The starting design was an antibody Fv modelled against the KH-like domain of the GTPase Der from Mesoplasma florum. Its heavy chain (HC) lay across the target's strands and an adjoining loop, while its light chain (LC) reached the N-terminal segment.

Target: KKIKTSVFNEVLNKAQLINPAPNFNGGRLKIYYGAQVEAYLPTFVLFVNNPDYVHFSYKRFLENQIRLQFGFEGVPMSIIFRERK

Starting design: VH: QVQLQQSGPRLVRPSQTLSLTCAISGDSVSSDLVDWSWIRQSPSRGLEWLGRTLYHLGWGNKYAVSVESRITVNPDTSRNQFTLQLNSVTPEDTALYYCARSDVPKPSVYSFDYWGQGTLVTVSS VL: QSALTQPASVSGSPGQSITISCTGTSSDDDDWDQLHWYQQHPDKAPKVLLYEVSKRPSGVSSRFSGSKSGNTASLTISGLQAEDQADYHCQSLDDDFYRVFGGGTKLTVL

Predicted structure:
């Protein structure tokens, strides 16, 4: 089932306000927006300033927020970070 | 540059299976998060998306409800192509069939950016 | 599966501006970045004209512009020219990830 893009981005924005990304690999991750892709498993693409700034614990935090807000508890998911160009 | 080249028969009898092939150059059918779709066009229904195959950690297929019981879209990685199989055709399946690509997701593209040349398939006895 | 409604035909004279509408019928058409327009000349495959509502691919004239308000997207062609005579299709995703096309609009340049 597709999550509305506006609702997904509200959750992403709130998550960043509650828990700002740490500095990692020389910078601080900034997530501009995200979208869901229908694939073999639930898949989310987040467009960011630099994918190298993603700390593994922050990725886990984002996964947990998505699972909590949209009912994906116990479901494998894929989160992909792409540079906004 | 991506190019899509279609092949297959132009005449199919009712109740038979319509089979079309779309050969890909300049990209791979197994490229991550790329939508390889079949779309048809008729004067009465306009453009109608039929279904697609897409690879991400596994192959995922999705088919329009109207044809779901009769359609299969298969990737062929060894030949770098994908196929349409539509079973039990009727004259209502007469249409111009296109294959098309969408690179999903990009900030700039969820649209079908490359299309095959089209194959007019007539279903009649 | 969702539906997109377009007028069947629109006409205009050279030099004028025209607008083609594309209206969703479901609340799930709020996916702003997934509404696209295709131009299709006779006997040719459709080509992307605008993507993500208003973005133009390289090679598409700035005479083509797009906008969206609520459930309605609009394609505007300014400075209408004879070669603009074509069919125009909108396309989106519905809430179950089906690709949905509008019925198409035939533009006649008078």
């Amino acid at each position: 089932k597709k999550i509305k893009t506006s609702v997904f981005n509200e959750v992403l924005n709130k998550a960043q306000l509650i828990n700002p990304a740490p500095n990692f690999n020389g910078g601080r991750l900034k997530i501009y927006y995200g979208a869901q892709v229908e694939a073999y498993l639930p898949t989310f693409v987040l467009f960011v300033n630099n994918p190298d700034y993603v700390h593994f614990s922050y990725k886990r935090f984002l996964e947990n927020q998505i699972r909590l807000q949209f009912g994906f508890e116990g479901v494998p998911m894929s989160i992909i970070f792409r540079e906004r160009k | 540059q991506v190019q899509l080249q279609q092949s297959g028969p132009r005449l199919v009898r009712p109740s038979q299976t319509l089979s079309l092939t779309c050969a890909i150059s300049g990209d791979s059918v197994s490229s991550d998060l790329v939508d390889w779709s079949w779309i048809r066009q008729s004067p009465s229904r306009g453009l109608e998306w039929l279904g697609r195959t897409l690879y991400h950690l596994g192959w995922g297929n999705k088919y329009a409800v109207s044809v779901e019981s009769r359609i299969t879209v298969n990737p062929d990685t060894s030949r770098n192509q994908f196929t349409l199989q539509l079973n039990s055709v009727t004259p209502e399946d007469t249409a111009l069939y296109y294959c098309a690509r969408s690179d999903v997701p990009k900030p700039s593209v969820y649209s079908f950016d490359y299309w095959g040349q089209g194959t007019l398939v007539t279903v009649s006895s | 599966q969702s539906a997109l409604t377009q007028p069947a035909s629109v006409s205009g004279s050279p030099g004028q501006s025209i607008t083609i509408s594309c209206t969703g019928t479901s609340s799930d058409d709020d996916d702003w970045d997934q509404l696209h327009w295709y131009q299709q000349h006779p006997d040719k495959a459709p080509k992307v004209l605008l993507y993500e509502v208003s973005k133009r691919p390289s090679g598409v004239s700035s005479r083509f512009s797009g906008s969206k308000s609520g459930n309605t997207a609009s394609l505007t062609i300014s400075g209408l020219q004879a070669e603009d005579q074509a069919d125009y299709h909108c396309q989106s995703l519905d809430d179950d990830f089906y690709r949905v096309f509008g019925g198409g609009t035939k533009l006649t340049v008078l």

Residues were numbered sequentially along each chain, and those without an HC or LC label belong to the target. All structures and binding effects were computed estimates that await experimental confirmation.

HC Leu33, HC Leu54, HC Leu57 and HC Val104 made nonpolar contacts with Ile80, Ala39, Leu41 and Val37, respectively, while HC Arg52 and HC Lys62 engaged Glu38. LC Asp31 formed a salt bridge with Lys2, and LC Phe97 lay between that lysine and the stretch from Gln36 to Glu38. Each candidate was built on the best design so far and compared with it.

For binding to the target, HC W59L was predicted to be detrimental. HC Trp59 had only grazed Tyr40, yet the leucine candidate could not be placed reliably. So slight a contact did not explain the loss, although the indole may have supported CDR-H2.

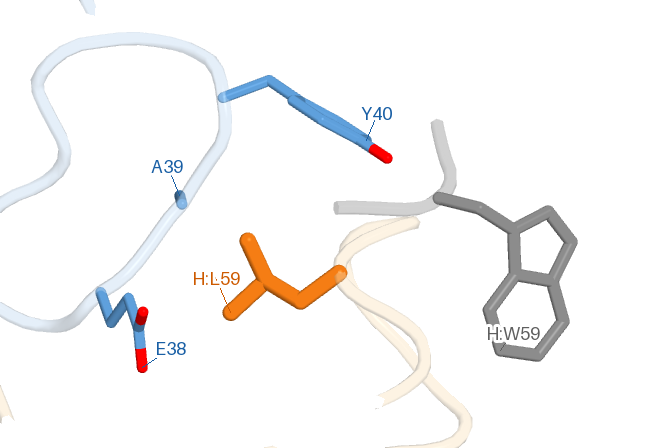
HC W59L is shown near Glu38, Ala39 and Tyr40, with the old side chain gray, the new one orange and target residues blue. Each close-up shows one of several predicted models, with close polar atoms joined by dashes; the discussion ignores those that don't recur across predictions.

What HC H56M produced in the model was weaker binding. HC His56 had rested against Thr43, Ser78 and Ile80 and hydrogen-bonded to Ser78, whereas methionine gave no dependable pose. A flexible thioether was probably a poor substitute for a ring offering both packing and polarity.

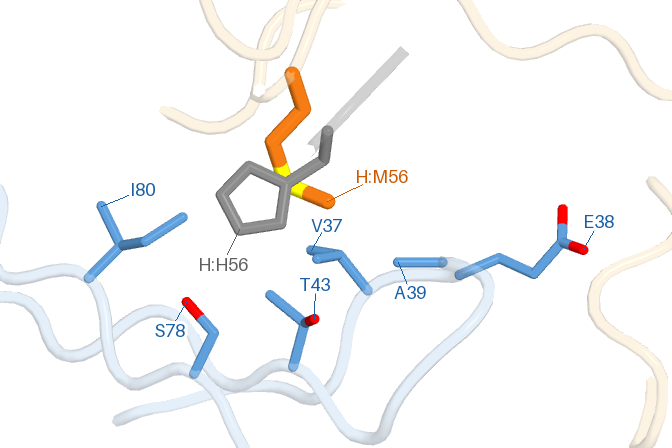
HC H56M is shown with Thr43, Ser78, Ile80 and neighbouring target residues.

For HC P105G, the verdict was likely better binding. HC Pro105 had brushed Phe47 and Arg82, while glycine made a backbone hydrogen bond to Arg82, perhaps because removing the ring freed CDR-H3 to adjust. HC Asp32 also gained a salt bridge with Arg82, LC Asp31 a hydrogen bond to the Thr5 backbone, and LC Leu93 contact with Lys2. The edit was carried forward.

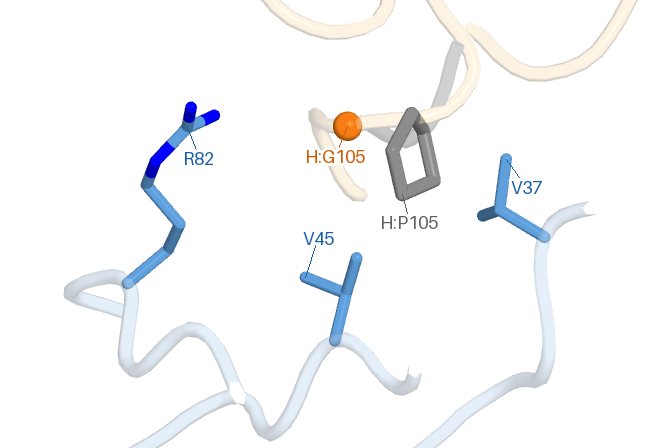
HC P105G is shown with Val37, Val45 and Arg82.

Given HC G105Y + LC D31Q, predicted binding dropped. Tyrosine leaned on Arg82 in place of the backbone hydrogen bond, and LC Gln31 kept neither the salt bridge to Lys2 nor the hydrogen bonds to Thr5. Losing the carboxylate was a plausible cause, but the two effects were not separated.

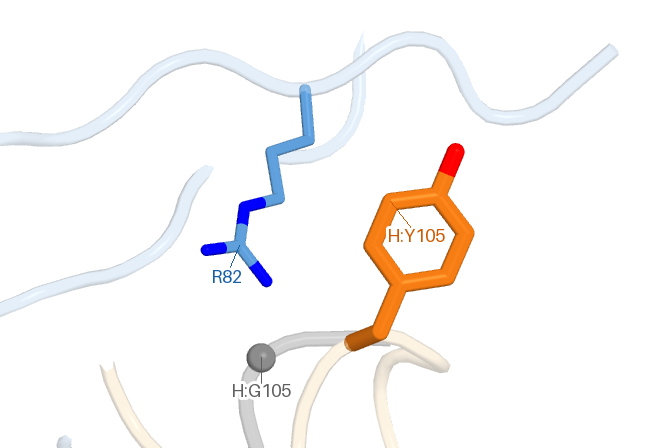
HC G105Y is shown beside Arg82.

Placed in the best design so far, LC S27I seemed inconsequential for predicted binding. The backbone hydrogen bond from LC Ser27 to Lys4 disappeared, while one formed between the backbones of LC Asp95 and Lys2, possibly in compensation. Serine was retained.

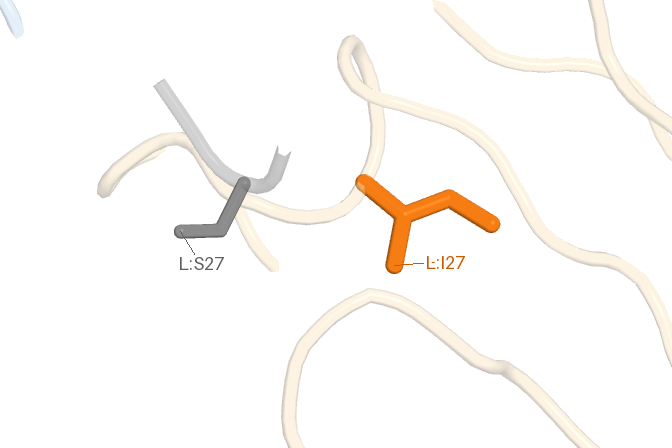
LC S27I is shown with the old binder laid onto the new pose and no target residue close enough to draw.

When HC V104I + LC D33L was evaluated, the result was a looser predicted binder. Isoleucine still met Val37, but LC Leu33 gave up the aspartate's contact with Thr5 and only skimmed Tyr33. LC Leu93 also left Lys2, although LC Asp30 gained a hydrogen bond to Ser6. A poorer fit at the N-terminal segment may have contributed, but neither edit could be blamed alone.

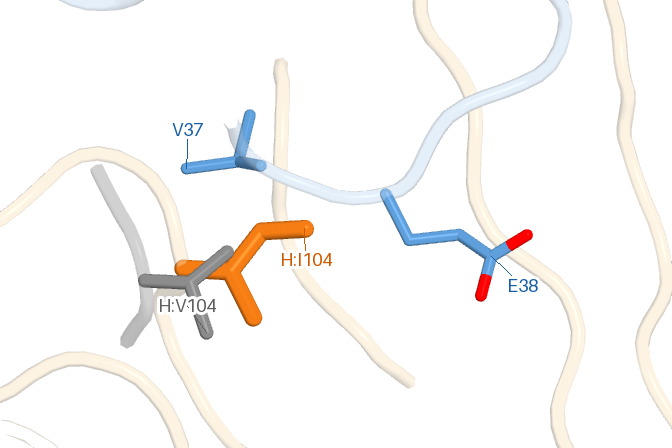
HC V104I is shown with Val37 and Glu38.

HC L33Y + LC S27F was predicted to be strongly detrimental. HC Leu33 had sat against Ile80 and LC Ser27 had bonded to Lys4, but this candidate had no reliable pose. Because isoleucine had been tolerated at LC position 27, crowding by tyrosine near Ile80 was a reasonable suspicion, though the phenylalanine could not be excluded.

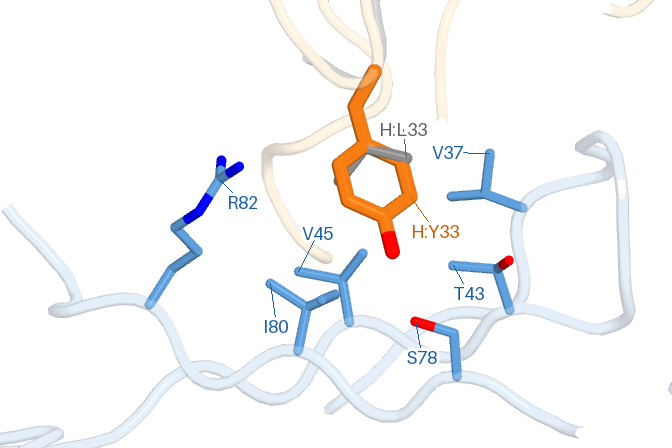
HC L33Y is shown near Thr43, Val45, Ile80 and Arg82, with the variant laid onto the earlier design's pose.

HC G105F + LC D30P produced essentially unaltered binding in the model. Phenylalanine traded the backbone hydrogen bond for packing against Val45 and Arg82, while LC position 30 remained at the fringe of Lys4. Elsewhere, contacts with Gln36 and Lys4 were gained and HC Pro107 lost Phe47. These exchanges may have cancelled out, suggesting that HC position 105 could accommodate a large ring. Neither edit was kept.

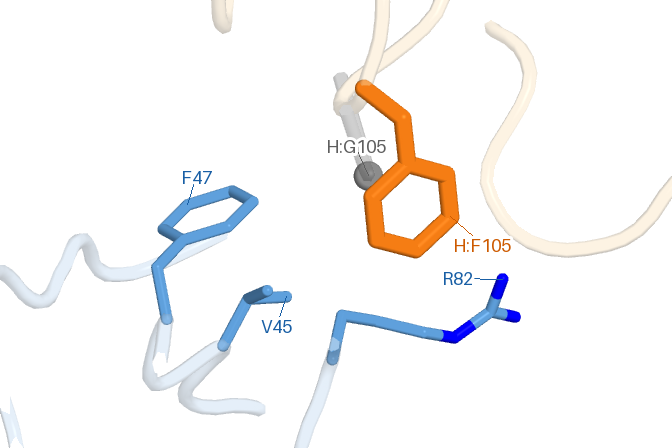
HC G105F is shown with Val45, Phe47 and Arg82.

In short, HC G60S meant better expected binding. HC Gly60 had made no persistent contact, whereas serine settled against Ala39. The small side chain may have added contact surface while limiting the flexibility of CDR-H2, and it was carried forward.

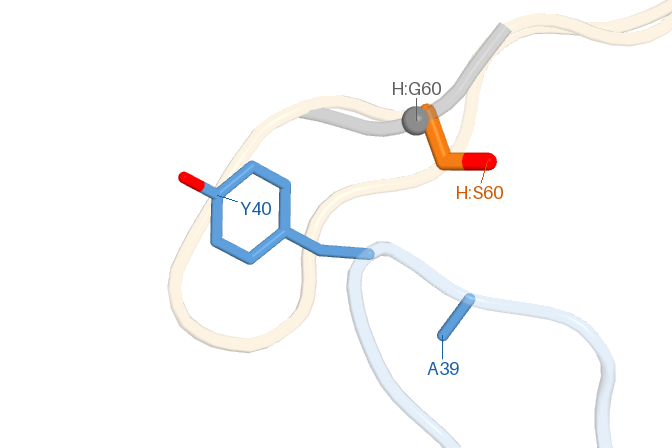
HC G60S is shown with Ala39 and Tyr40.

With HC G105V + LC S27D, computed binding fell. Valine reached Val45, but the edited positions lost their backbone hydrogen bonds to Arg82 and Lys4. HC Pro107 also parted from Phe47, HC Tyr110 from the Glu38 backbone and LC Asp28 from Lys4. A β-branched residue may have strained CDR-H3, although its effect was not isolated.

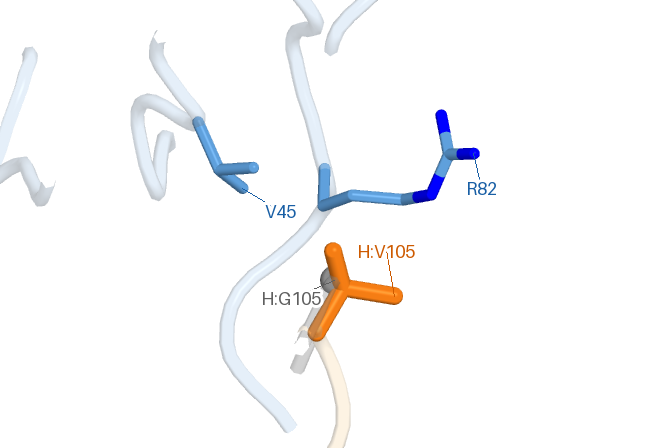
HC G105V is shown with Val45 and Arg82.

LC F97N appeared highly unfavorable to predicted binding. The ring of LC Phe97 had spanned Lys2, Gln36, Val37 and Glu38, whereas asparagine touched only Lys2, albeit with a hydrogen bond. HC Arg52 also lost its salt bridge to Glu38, and HC Tyr110 its bond to that residue's backbone. A small amide evidently could not replace a broad surface joining two parts of the site.

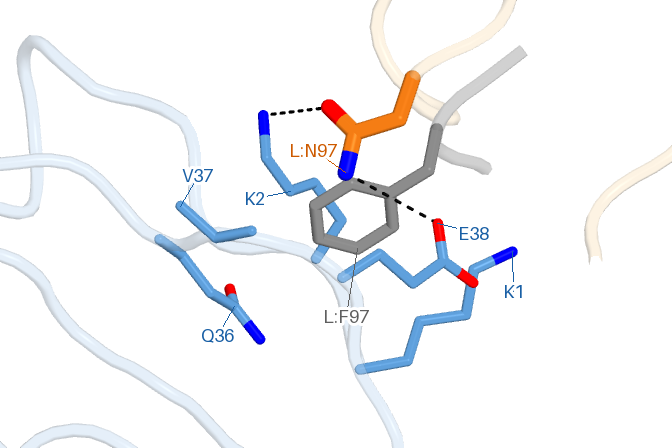
LC F97N is shown with Lys1, Lys2, Gln36, Val37 and Glu38.

Evaluation of HC V104L gave a tighter predicted binder. Leucine met Val37 as valine had, and HC Leu33 gained Val45, while HC Ser60 lost Ala39 and LC Phe97 lost Val37. The contacts did not clearly explain the gain, though the longer side chain may have filled the space better. The edit was kept.

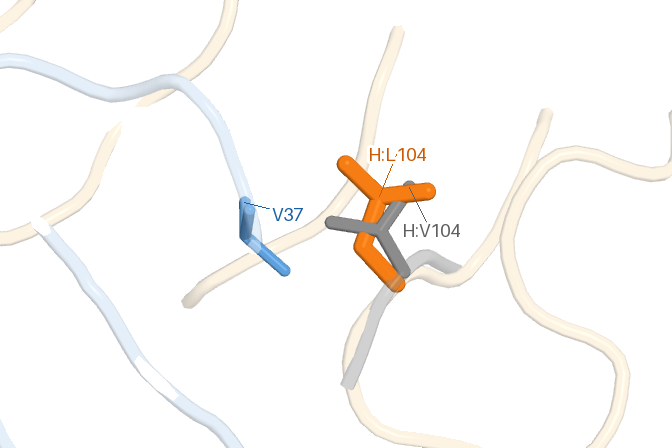
HC V104L is shown beside Val37.

For modelled binding, LC D95S was neutral. Both aspartate and serine made only glancing contact with Lys2, and Lys4 exchanged a hydrogen bond with LC Asp30 for a salt bridge with LC Asp28. The side chain seemed to matter little in this setting, and aspartate stayed.

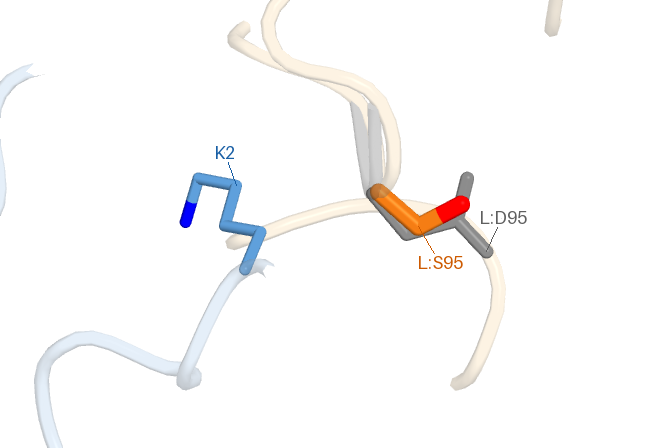
LC D95S is shown beside Lys2.

HC R52H left predicted binding about the same. HC Arg52 had held Glu38 through a salt bridge and a hydrogen bond to its backbone, and histidine kept neither. LC Phe97 regained Val37 while HC Leu33 lost Val45. The arginine's bonds may have offered little net benefit, as is common when water competes for charged groups. The edit was not adopted.

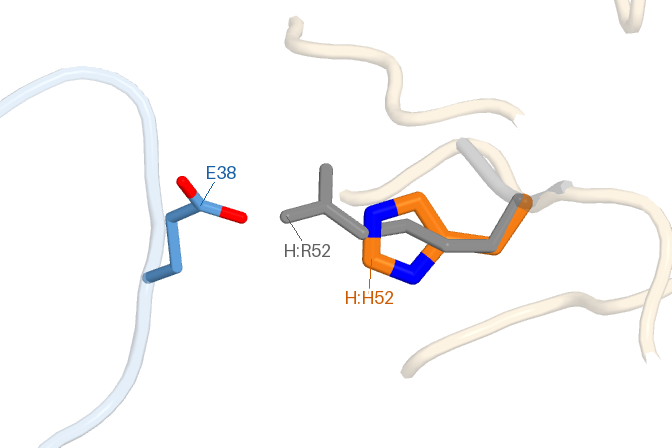
HC R52H is shown beside Glu38.

The forecast for LC D30L + LC L93V was better binding. LC Leu30 preserved the backbone hydrogen bond to Lys4, which needed no carboxylate, and LC Val93 stayed against Lys2. LC Gln34 gained hydrogen bonds to Lys2 and Thr5, and HC Tyr110 met Val37, although HC contacts with Ala35, Gln36 and Val45 lapsed. The benefit may have come from this resettling of neighbours, and both edits were carried forward.

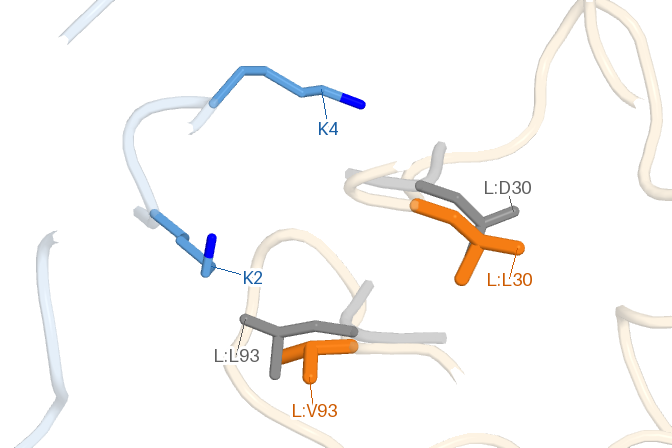
LC D30L + LC L93V is shown with Lys2 and Lys4.

Given HC L57I + HC S108G, predicted binding rose. Isoleucine maintained the contact with Leu41, and glycine lightly touched Tyr33 where serine had had no stable partner. These small differences did not account for the gain or assign it to either edit, and both were kept.

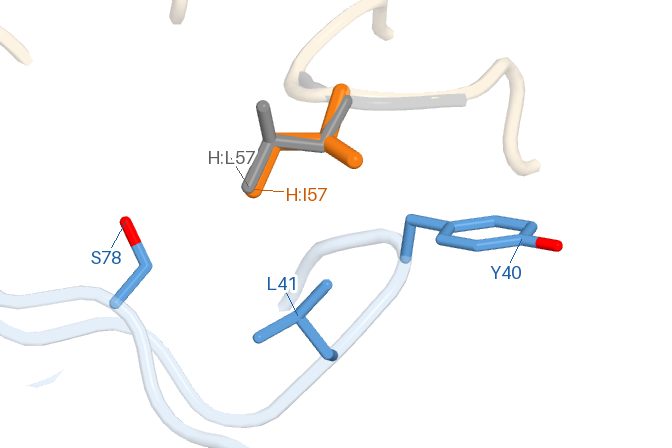
HC L57I is shown with Tyr40, Leu41 and Ser78.

The best design overall combined HC L57I + G60S + V104L + P105G + S108G with LC D30L + L93V. Its interface was modelled with confidence, and it was predicted to bind far better than the starting design.

Final design: VH: QVQLQQSGPRLVRPSQTLSLTCAISGDSVSSDLVDWSWIRQSPSRGLEWLGRTLYHIGWSNKYAVSVESRITVNPDTSRNQFTLQLNSVTPEDTALYYCARSDLGKPGVYSFDYWGQGTLVTVSS VL: QSALTQPASVSGSPGQSITISCTGTSSDDLDWDQLHWYQQHPDKAPKVLLYEVSKRPSGVSSRFSGSKSGNTASLTISGLQAEDQADYHCQSVDDDFYRVFGGGTKLTVL

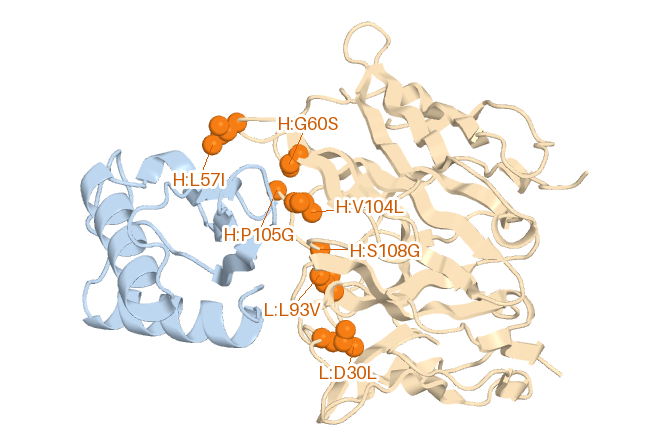
The final complex is shown with the target pale blue, the binder pale orange and side chains that differ from the start as orange spheres.

Taken together, the predictions favored aliphatic side chains on the target's nonpolar surface, with HC Leu33 on Ile80, HC Ile57 on Leu41 and HC Leu104 on Val37. They also favored an aromatic ring at LC position 97, a hydrogen-bonding ring at HC position 56, and serine over glycine at HC position 60. Glycine at HC position 105 offered its backbone to Arg82, although phenylalanine was tolerated there in one pairing. Acidic and polar groups suited the target's basic residues, with HC Asp32 at Arg82 and LC Asp31 and LC Gln34 at Lys2, whereas the arginine at HC position 52 appeared replaceable.

The predictions argued against a small polar residue in place of LC Phe97 and against exchanging HC His56 or HC Trp59 for nonpolar side chains without a ring. Less certainly, because the evidence came from paired edits, they also disfavored a bulky aromatic at HC position 33, β-branching at HC position 105, and removal of the aspartates at LC positions 31 and 33.